The target was a helix-turn-helix domain-containing protein from Aeromonas.

Target sequence: MKEETTMSDEEIYFPNEVIWLQFEQGLSLLAAWRGNRGLSQAELADRLGISLGELVVMEQPDYQLTRQQLALLAEALNIQHEHLTD

Starting nanobody, numbered sequentially along the chain: EVQLVESGGGVVQPGGSLRLSCAASGFTLSRYIMYWYRQAAGIERELIATIQSNGDTDYVDSVKGRFTISRDNSENTMYLQMNSLRAEDTGLYYCARRIRRTTTTLYWGQGTLVTVSS

The two are predicted to dock like this:
Amino acid sequence: MKEETTMSDEEIYFPNEVIWLQFEQGLSLLAAWRGNRGLSQAELADRLGISLGELVVMEQPDYQLTRQQLALLAEALNIQHEHLTD
Amino acid sequence: EVQLVESGGGVVQPGGSLRLSCAASGFTLSRYIMYWYRQAAGIERELIATIQSNGDTDYVDSVKGRFTISRDNSENTMYLQMNSLRAEDTGLYYCARRIRRTTTTLYWGQGTLVTVSS
């Protein structure tokens, strides 16, 4: 039987705080990870070399991260690509 | 197709126990983060418990020590053991699975009603 999606959570772990920030507080996945890492939007924007306004847009629920943005975020947040993608 | 069917709800006195079941089909339950929510009348659904693929669990403070989430992979079923039930635990209980990592949209069951009353 073909699985409904290819996005299984096998072998990928989310800190419980990220789950609760996302599902209890309604944060986007990126914003939940930033919160888990203890970074303000300004601090993360600075690490990425982008404006605060650009990061605010990237943290919107419907925003699709580019491959380059994803690579920079994984490094800045010390996470795997799979932690921010479907 | 993804389906979730809750069962095991009923009427119980304060201090009593119930075990809820969530039968999953269309996916392998142990490969996904699974959720229990509850909803009292007139209130938004509340996330109360999670279990991750590796078996790690977490709970909202109001149920810690009283509720235990578990699963039986051979039956593709998740459980919620509810002990020391209180009136405020009354509500409709739902199991859920997320659709994608990047959204908060969930697959839901129909829910099972738990009534705690003397």

All structures and effects on binding described here were computed, not measured in a laboratory.

## Candidate 1

The starting binder, the first reference, received Tyr32 to Val, Gln52 to Leu, Ile99 to Glu and Thr102 to Lys. Tyr32 had touched target Ser8, and Ile99 had no steady partner. Gln52 had hydrogen-bonded to target Asn16 and the Phe14 backbone, and Thr102 to target Asp86.

With these changes in place, the binder was predicted to bind far worse. No reliable pose emerged, possibly because the side-chain hydrogen bonds of Gln52 and Thr102 were disrupted.

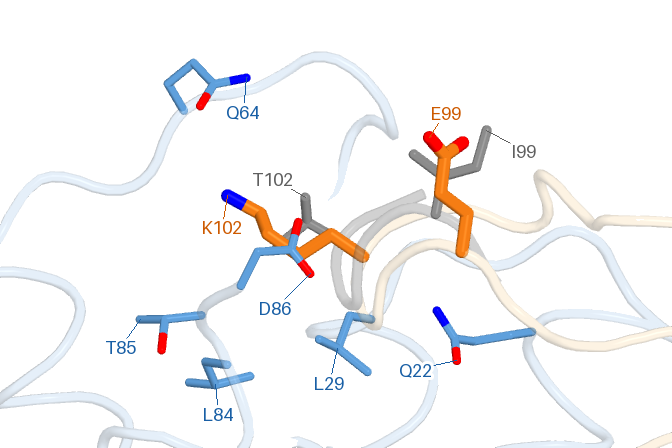
Thr102 to Lys and Ile99 to Glu (old side chains gray, new orange), with target Gln22, Thr85 and Asp86 in blue. Dashes in these pictures mark polar contacts in a single prediction; the text goes by what most predictions agree on, which may be fewer bonds.

## Candidate 2

The changes were Arg31 to Lys, Gln52 to Leu, Asp58 to Tyr and Tyr107 to Glu. Alongside Gln52's hydrogen bonds, Arg31 had formed a salt bridge with target Glu10, Asp58 had hydrogen-bonded to target Trp20, and Tyr107 had grazed target Glu4.

Computed binding strength was far lower than for the reference, and the binder could not be placed confidently. Leu52, shared with candidate 1, was a plausible but unisolated cause.

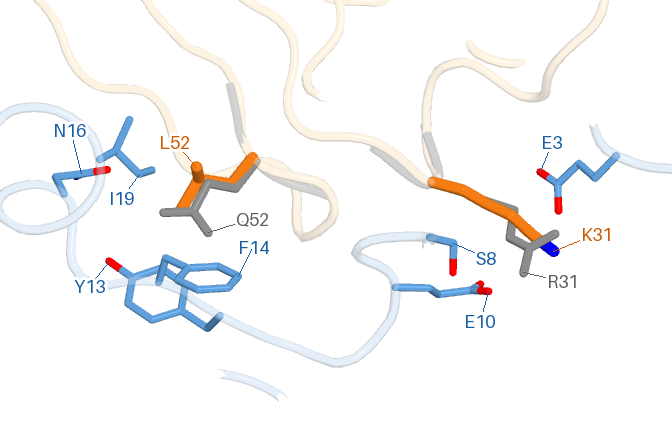
Gln52 to Leu and Arg31 to Lys, overlaid on the reference pose, with target Glu10, Phe14 and Asn16.

## Candidate 3

This candidate combined Tyr32 to Asn, Arg98 to Trp, Arg101 to His and Leu106 to Val. Both arginines had paired with target Asp9, and Arg101 had also hydrogen-bonded to the target backbone at Ser8, Glu82 and Thr85. Tyr32 had touched target Ser8, and Leu106 target Phe23.

The modelled binder held the target less firmly. In a shifted pose, Trp98 lay against target Phe14 and Ile19, and His101 bonded to target Thr85 and Asp86, while Asn32 and Val106 lacked steady partners. The new contacts apparently did not offset the lost salt bridges and packing.

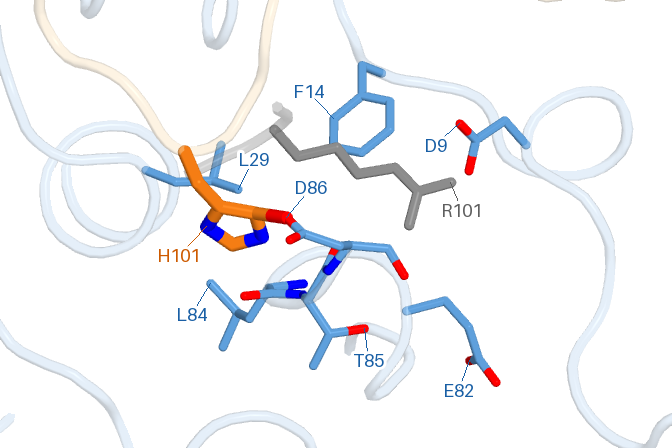
Arg101 to His, with target Asp9, Glu82, Thr85 and Asp86.

## Candidate 4

Ser53 to Gly, Arg100 to Thr, Thr103 to Ser and Leu106 to Met came together. Arg100 had rested against target Asp86 and Leu106 against target Phe23; the other two made only marginal contact.

With these in place, the binder was predicted to bind better, and it became the reference. The pose shifted: Thr100 hydrogen-bonded to target Asp86, Met106 stayed on target Phe23, and binder Arg31 lost its salt bridge. The added bond to the acidic chain end may have helped, although no change was tested alone.

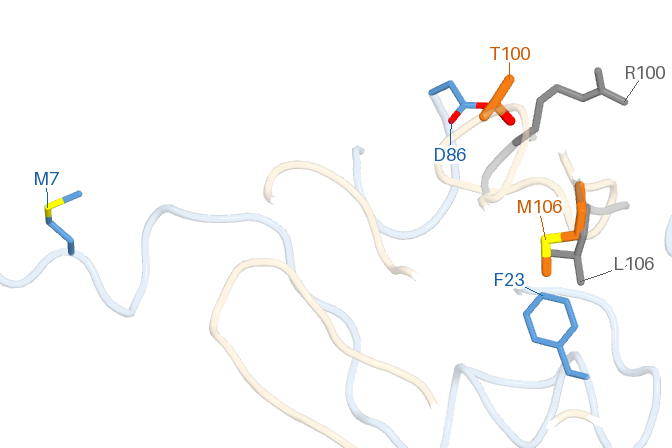
Arg100 to Thr and Leu106 to Met, with target Phe23 and Asp86.

## Candidate 5

The changes were Gly53 to Met, Tyr59 to Phe, Arg98 to Met and Arg101 to Gln. The first two positions had only brushed the target. Arg98 had contacted target Gln22 and Phe23, and Arg101 had hydrogen-bonded to the backbone of target Glu82 and Thr85.

Predicted binding strength fell far below the reference's, with no dependable pose. Removing two positive charges probably suited this acidic target poorly.

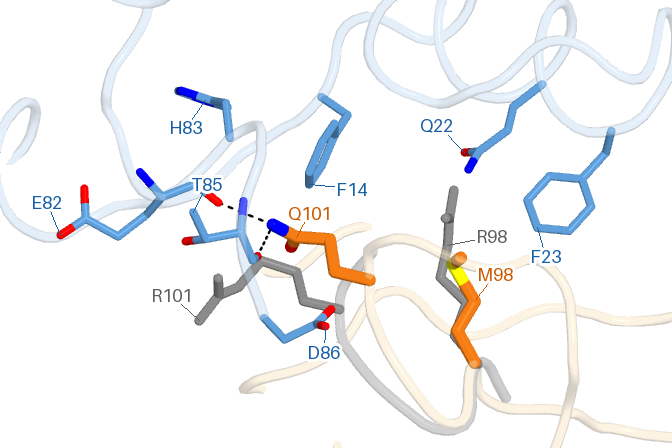
Arg101 to Gln and Arg98 to Met, with target Gln22, Phe23, Glu82 and Thr85.

## Candidate 6

Thr104 to Arg was paired with Met106 to Ile. Both old residues had lain against target Phe23, and Thr104 also against target Gln22.

The binder was predicted to hold the target far less firmly. Arg104 only grazed target Pro61, and Ile106 had no steady contact. A long charged side chain and a shorter branched one seemingly could not maintain the packing around the aromatic ring.

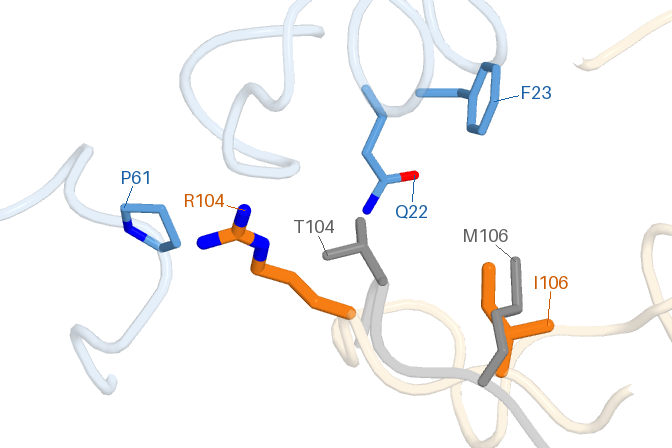
Thr104 to Arg and Met106 to Ile, with target Gln22, Phe23 and Pro61.

## Candidate 7

Ile33 to Lys and Thr50 to Asp replaced binder residues that had packed against target Ile19 and Trp20, respectively.

With this pair in place, the binder was expected to bind far worse. No trustworthy pose was found, perhaps because burying charges against nonpolar side chains strips away their water with little compensation.

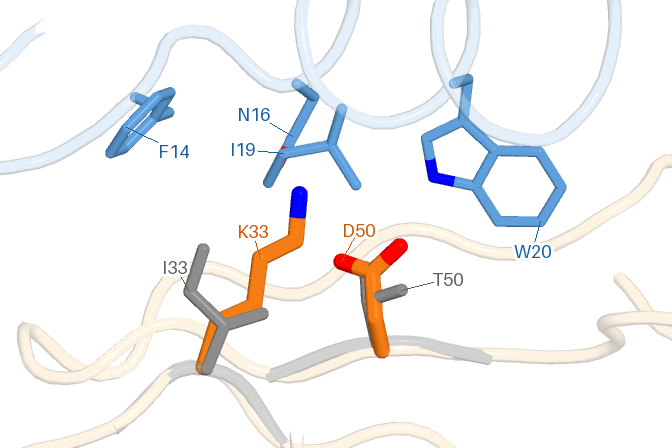
Ile33 to Lys and Thr50 to Asp, overlaid on the reference pose, with target Ile19 and Trp20.

## Candidate 8

Arg101 to Ser and Thr102 to Met altered the binder's CDR3 loop. Between them, the old residues had hydrogen-bonded to target Glu82, Thr85 and Asp86 and touched target Phe14 and Leu29.

Computed binding strength was far below that of the reference, and the pose was unresolved. Serine lacks arginine's reach and methionine lacks threonine's hydroxyl, so the polar network probably weakened.

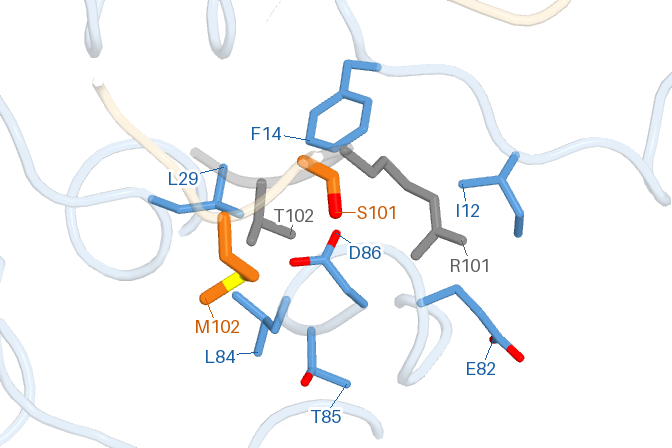
Thr102 to Met and Arg101 to Ser, overlaid on the reference pose, with target Glu82, Thr85 and Asp86.

## Candidate 9

The sole change, Asn54 to Ser, shortened a CDR2 residue that had rested on target Tyr13.

In the prediction, the binder held the target less firmly. Ser54 scarcely reached that ring. Although binder Asp56 picked it up, packing was lost at target Ile19 and Trp20, suggesting that the effect spread beyond the changed site.

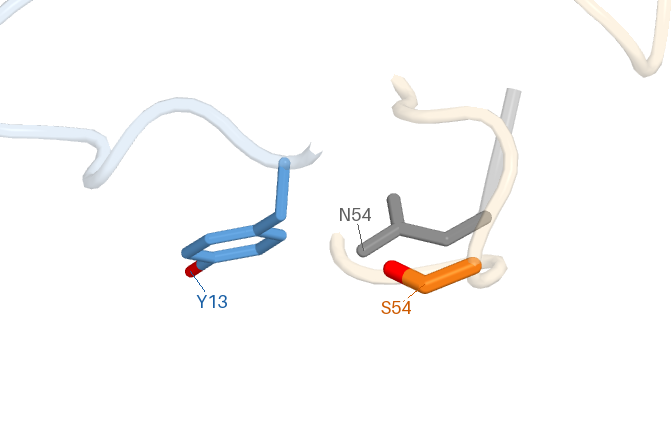
Asn54 to Ser, with target Tyr13.

## Candidate 10

Arg31 to Lys was combined with Asp58 to Gly. Arg31 had no steady partner in the reference, whereas Asp58 lay against target Asn16 and Trp20.

With both in place, the binder was predicted to bind better, and both were carried forward. Lys31 grazed target Glu10, and Gly58 only brushed the aspartate's former partners. The contacts did not explain the gain, though removing a charge beside target Trp20 may have contributed.

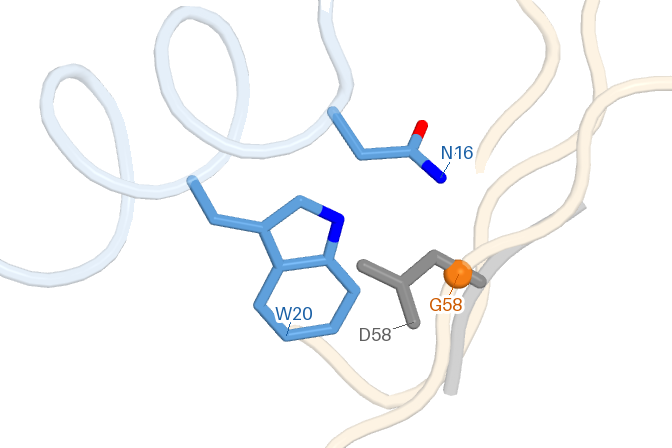
Asp58 to Gly, with target Asn16 and Trp20.

## Candidate 11

The changes were Gln52 to Trp, Arg98 to Ser, Arg101 to Leu and Thr104 to Phe. Gln52 and Arg101 had hydrogen-bonded to the target backbone, while Arg98 and Thr104 had touched target Phe23.

Predicted binding strength was much lower than for the reference, and no pose was convincing. Loss of those backbone bonds was one possible cause, since leucine's side chain cannot form them.

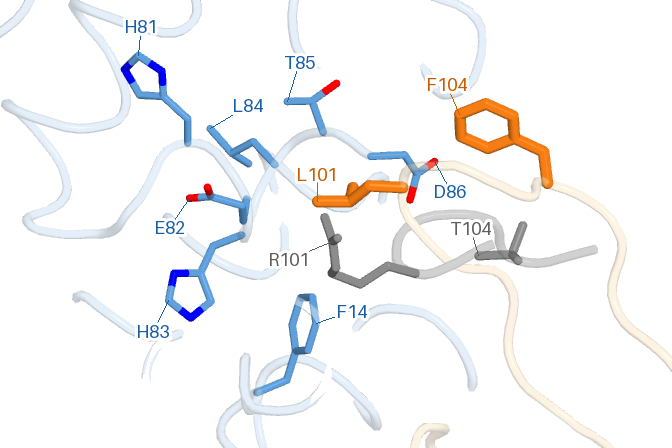
Arg101 to Leu and Thr104 to Phe, overlaid on the reference pose, with target Phe14, Glu82 and Thr85.

## Candidate 12

Tyr35 to Phe removed the hydroxyl from a binder ring that had sat against target Ile19 and Phe23.

The modelled binder held the target more firmly and became the reference. Phe35 kept both contacts, and binder Gln52 regained a hydrogen bond to target Asn16. The hydroxyl had made no hydrogen bond to the target, so a plain ring probably suited this nonpolar patch better.

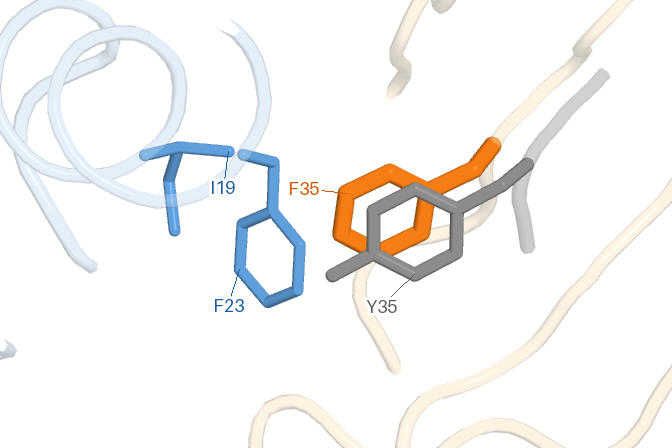
Tyr35 to Phe, with target Ile19 and Phe23.

## Candidate 13

Gly53 to Gln and Asp56 to Ala replaced CDR2 residues that had lightly touched target Tyr13 and Asn16, respectively.

With these in place, the binder was predicted to bind far worse. Gln53 bonded to the backbone of target Ile12 and lay against target Tyr13, while Ala56 remained marginal. Binder Leu47, Asn54 and Thr100 lost packing, which may have outweighed the local gains.

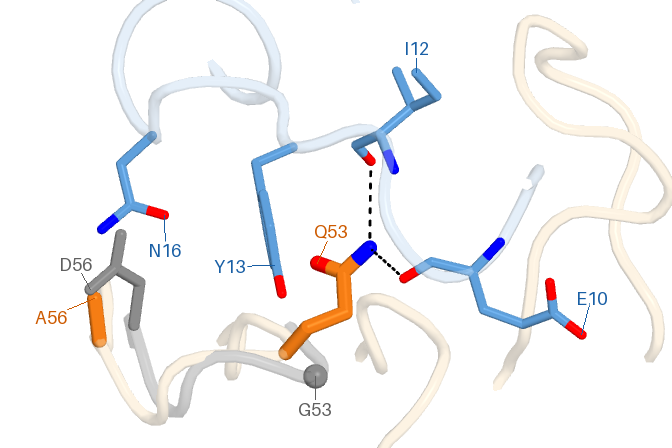
Gly53 to Gln and Asp56 to Ala, with target Ile12, Tyr13 and Asn16.

## Candidate 14

Lys31 to Arg, Phe35 to Tyr and Gly53 to Ser restored starting residues, alongside Met106 to Phe. Lys31 and Gly53 had skimmed the target; Phe35 and Met106 had both contacted target Phe23.

Computed binding strength was far lower than for the reference. Arg31 regained its salt bridge to target Glu10, and Tyr35 and Phe106 kept their partners, but binder Leu47 and Thr100 lost packing. Given candidate 12, the restored Tyr35 hydroxyl likely contributed to the decline.

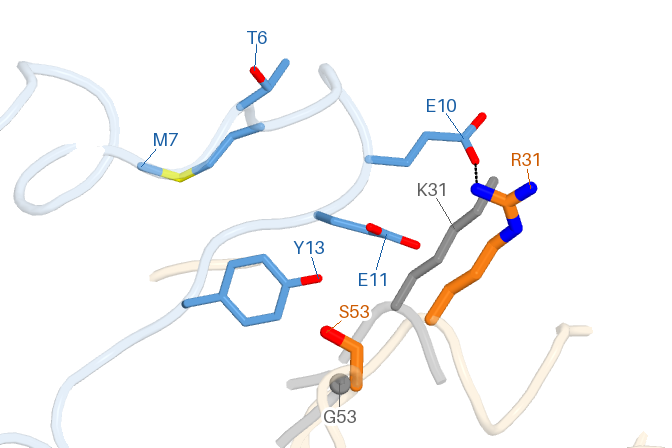
Lys31 to Arg and Gly53 to Ser, with target Glu10, Glu11 and Tyr13.

## Candidate 15

Asp56 to Leu accompanied Met106 to Asn. Asp56 had grazed target Asn16, and Met106 had packed against target Phe23.

The binder was expected to hold the target far less firmly. Leu56 only brushed target Phe14, Asn106 hardly reached target Phe23, and binder Leu47 lost its packing there. A short polar amide was probably a poor substitute for methionine beside that ring.

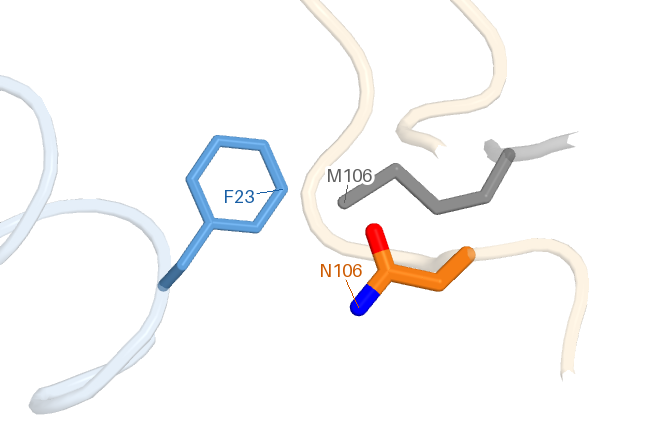
Met106 to Asn, with target Phe23.

## Candidate 16

The changes were Tyr32 to Phe, Gly53 to Tyr, Asn54 to Tyr and Arg98 to Tyr. The first two positions had been peripheral, while Asn54 had touched target Tyr13 and Arg98 target Phe23.

With these in place, the binder was predicted to bind about as well, and the reference was retained. In a shifted pose, Tyr53 met target Glu11 and Ile12, Tyr98 stayed on target Phe23, and Phe32 and Tyr54 made little contact. New packing may have balanced the hydrogen bonds lost by binder Gln52, Thr100 and Arg101.

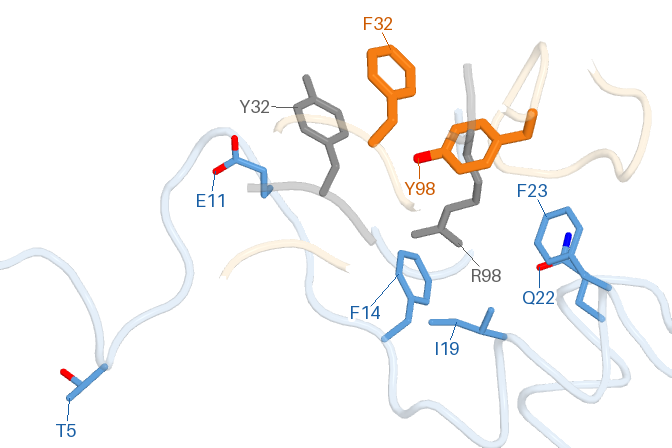
Arg98 to Tyr and Tyr32 to Phe, with target Glu11 and Phe23.

## Final design

Candidate 12 was the best overall, with a confidently modelled interface and far better predicted binding than the start. It carried Arg31 to Lys, Tyr35 to Phe, Ser53 to Gly, Asp58 to Gly, Arg100 to Thr, Thr103 to Ser and Leu106 to Met.

Final sequence: EVQLVESGGGVVQPGGSLRLSCAASGFTLSKYIMFWYRQAAGIERELIATIQGNGDTGYVDSVKGRFTISRDNSENTMYLQMNSLRAEDTGLYYCARRITRTSTTMYWGQGTLVTVSS

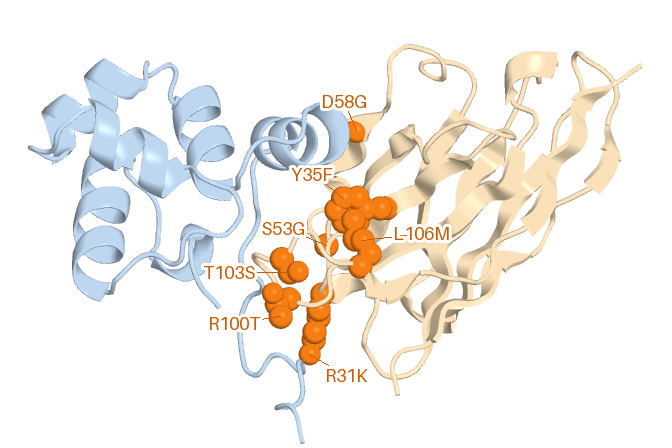
The final complex, with the target pale blue, the binder pale orange and side chains differing from the start as orange spheres.

## What the predictions favored

The predictions favored largely uncharged packing over the target's helical Ile19, Trp20 and Phe23, supplied by binder Ile33, Phe35, Leu47, Thr50, Val60, Thr104 and Met106. Phe35 was the only gain traced to a single change.

Around this patch they favored polar side chains. Binder Thr100 and Thr102 hydrogen-bonded to target Asp86, and the long Arg101 reached the backbone of target Glu82 and Thr85. Binder Gln52 bonded to target Phe14 and Asn16, and Asn54 suited target Tyr13 better than serine did. Binder positions 53 and 98 looked less restricted, accepting tyrosine in one combination.

Although most changes were tested in groups, the predictions argued against new charges at binder positions 33, 50 and 104, shorter side chains at 106, and replacement of Gln52, Arg101 or Thr102. They also disfavored gaining a peripheral salt bridge or hydrogen bond at the expense of packing on target Phe23 and Asp86.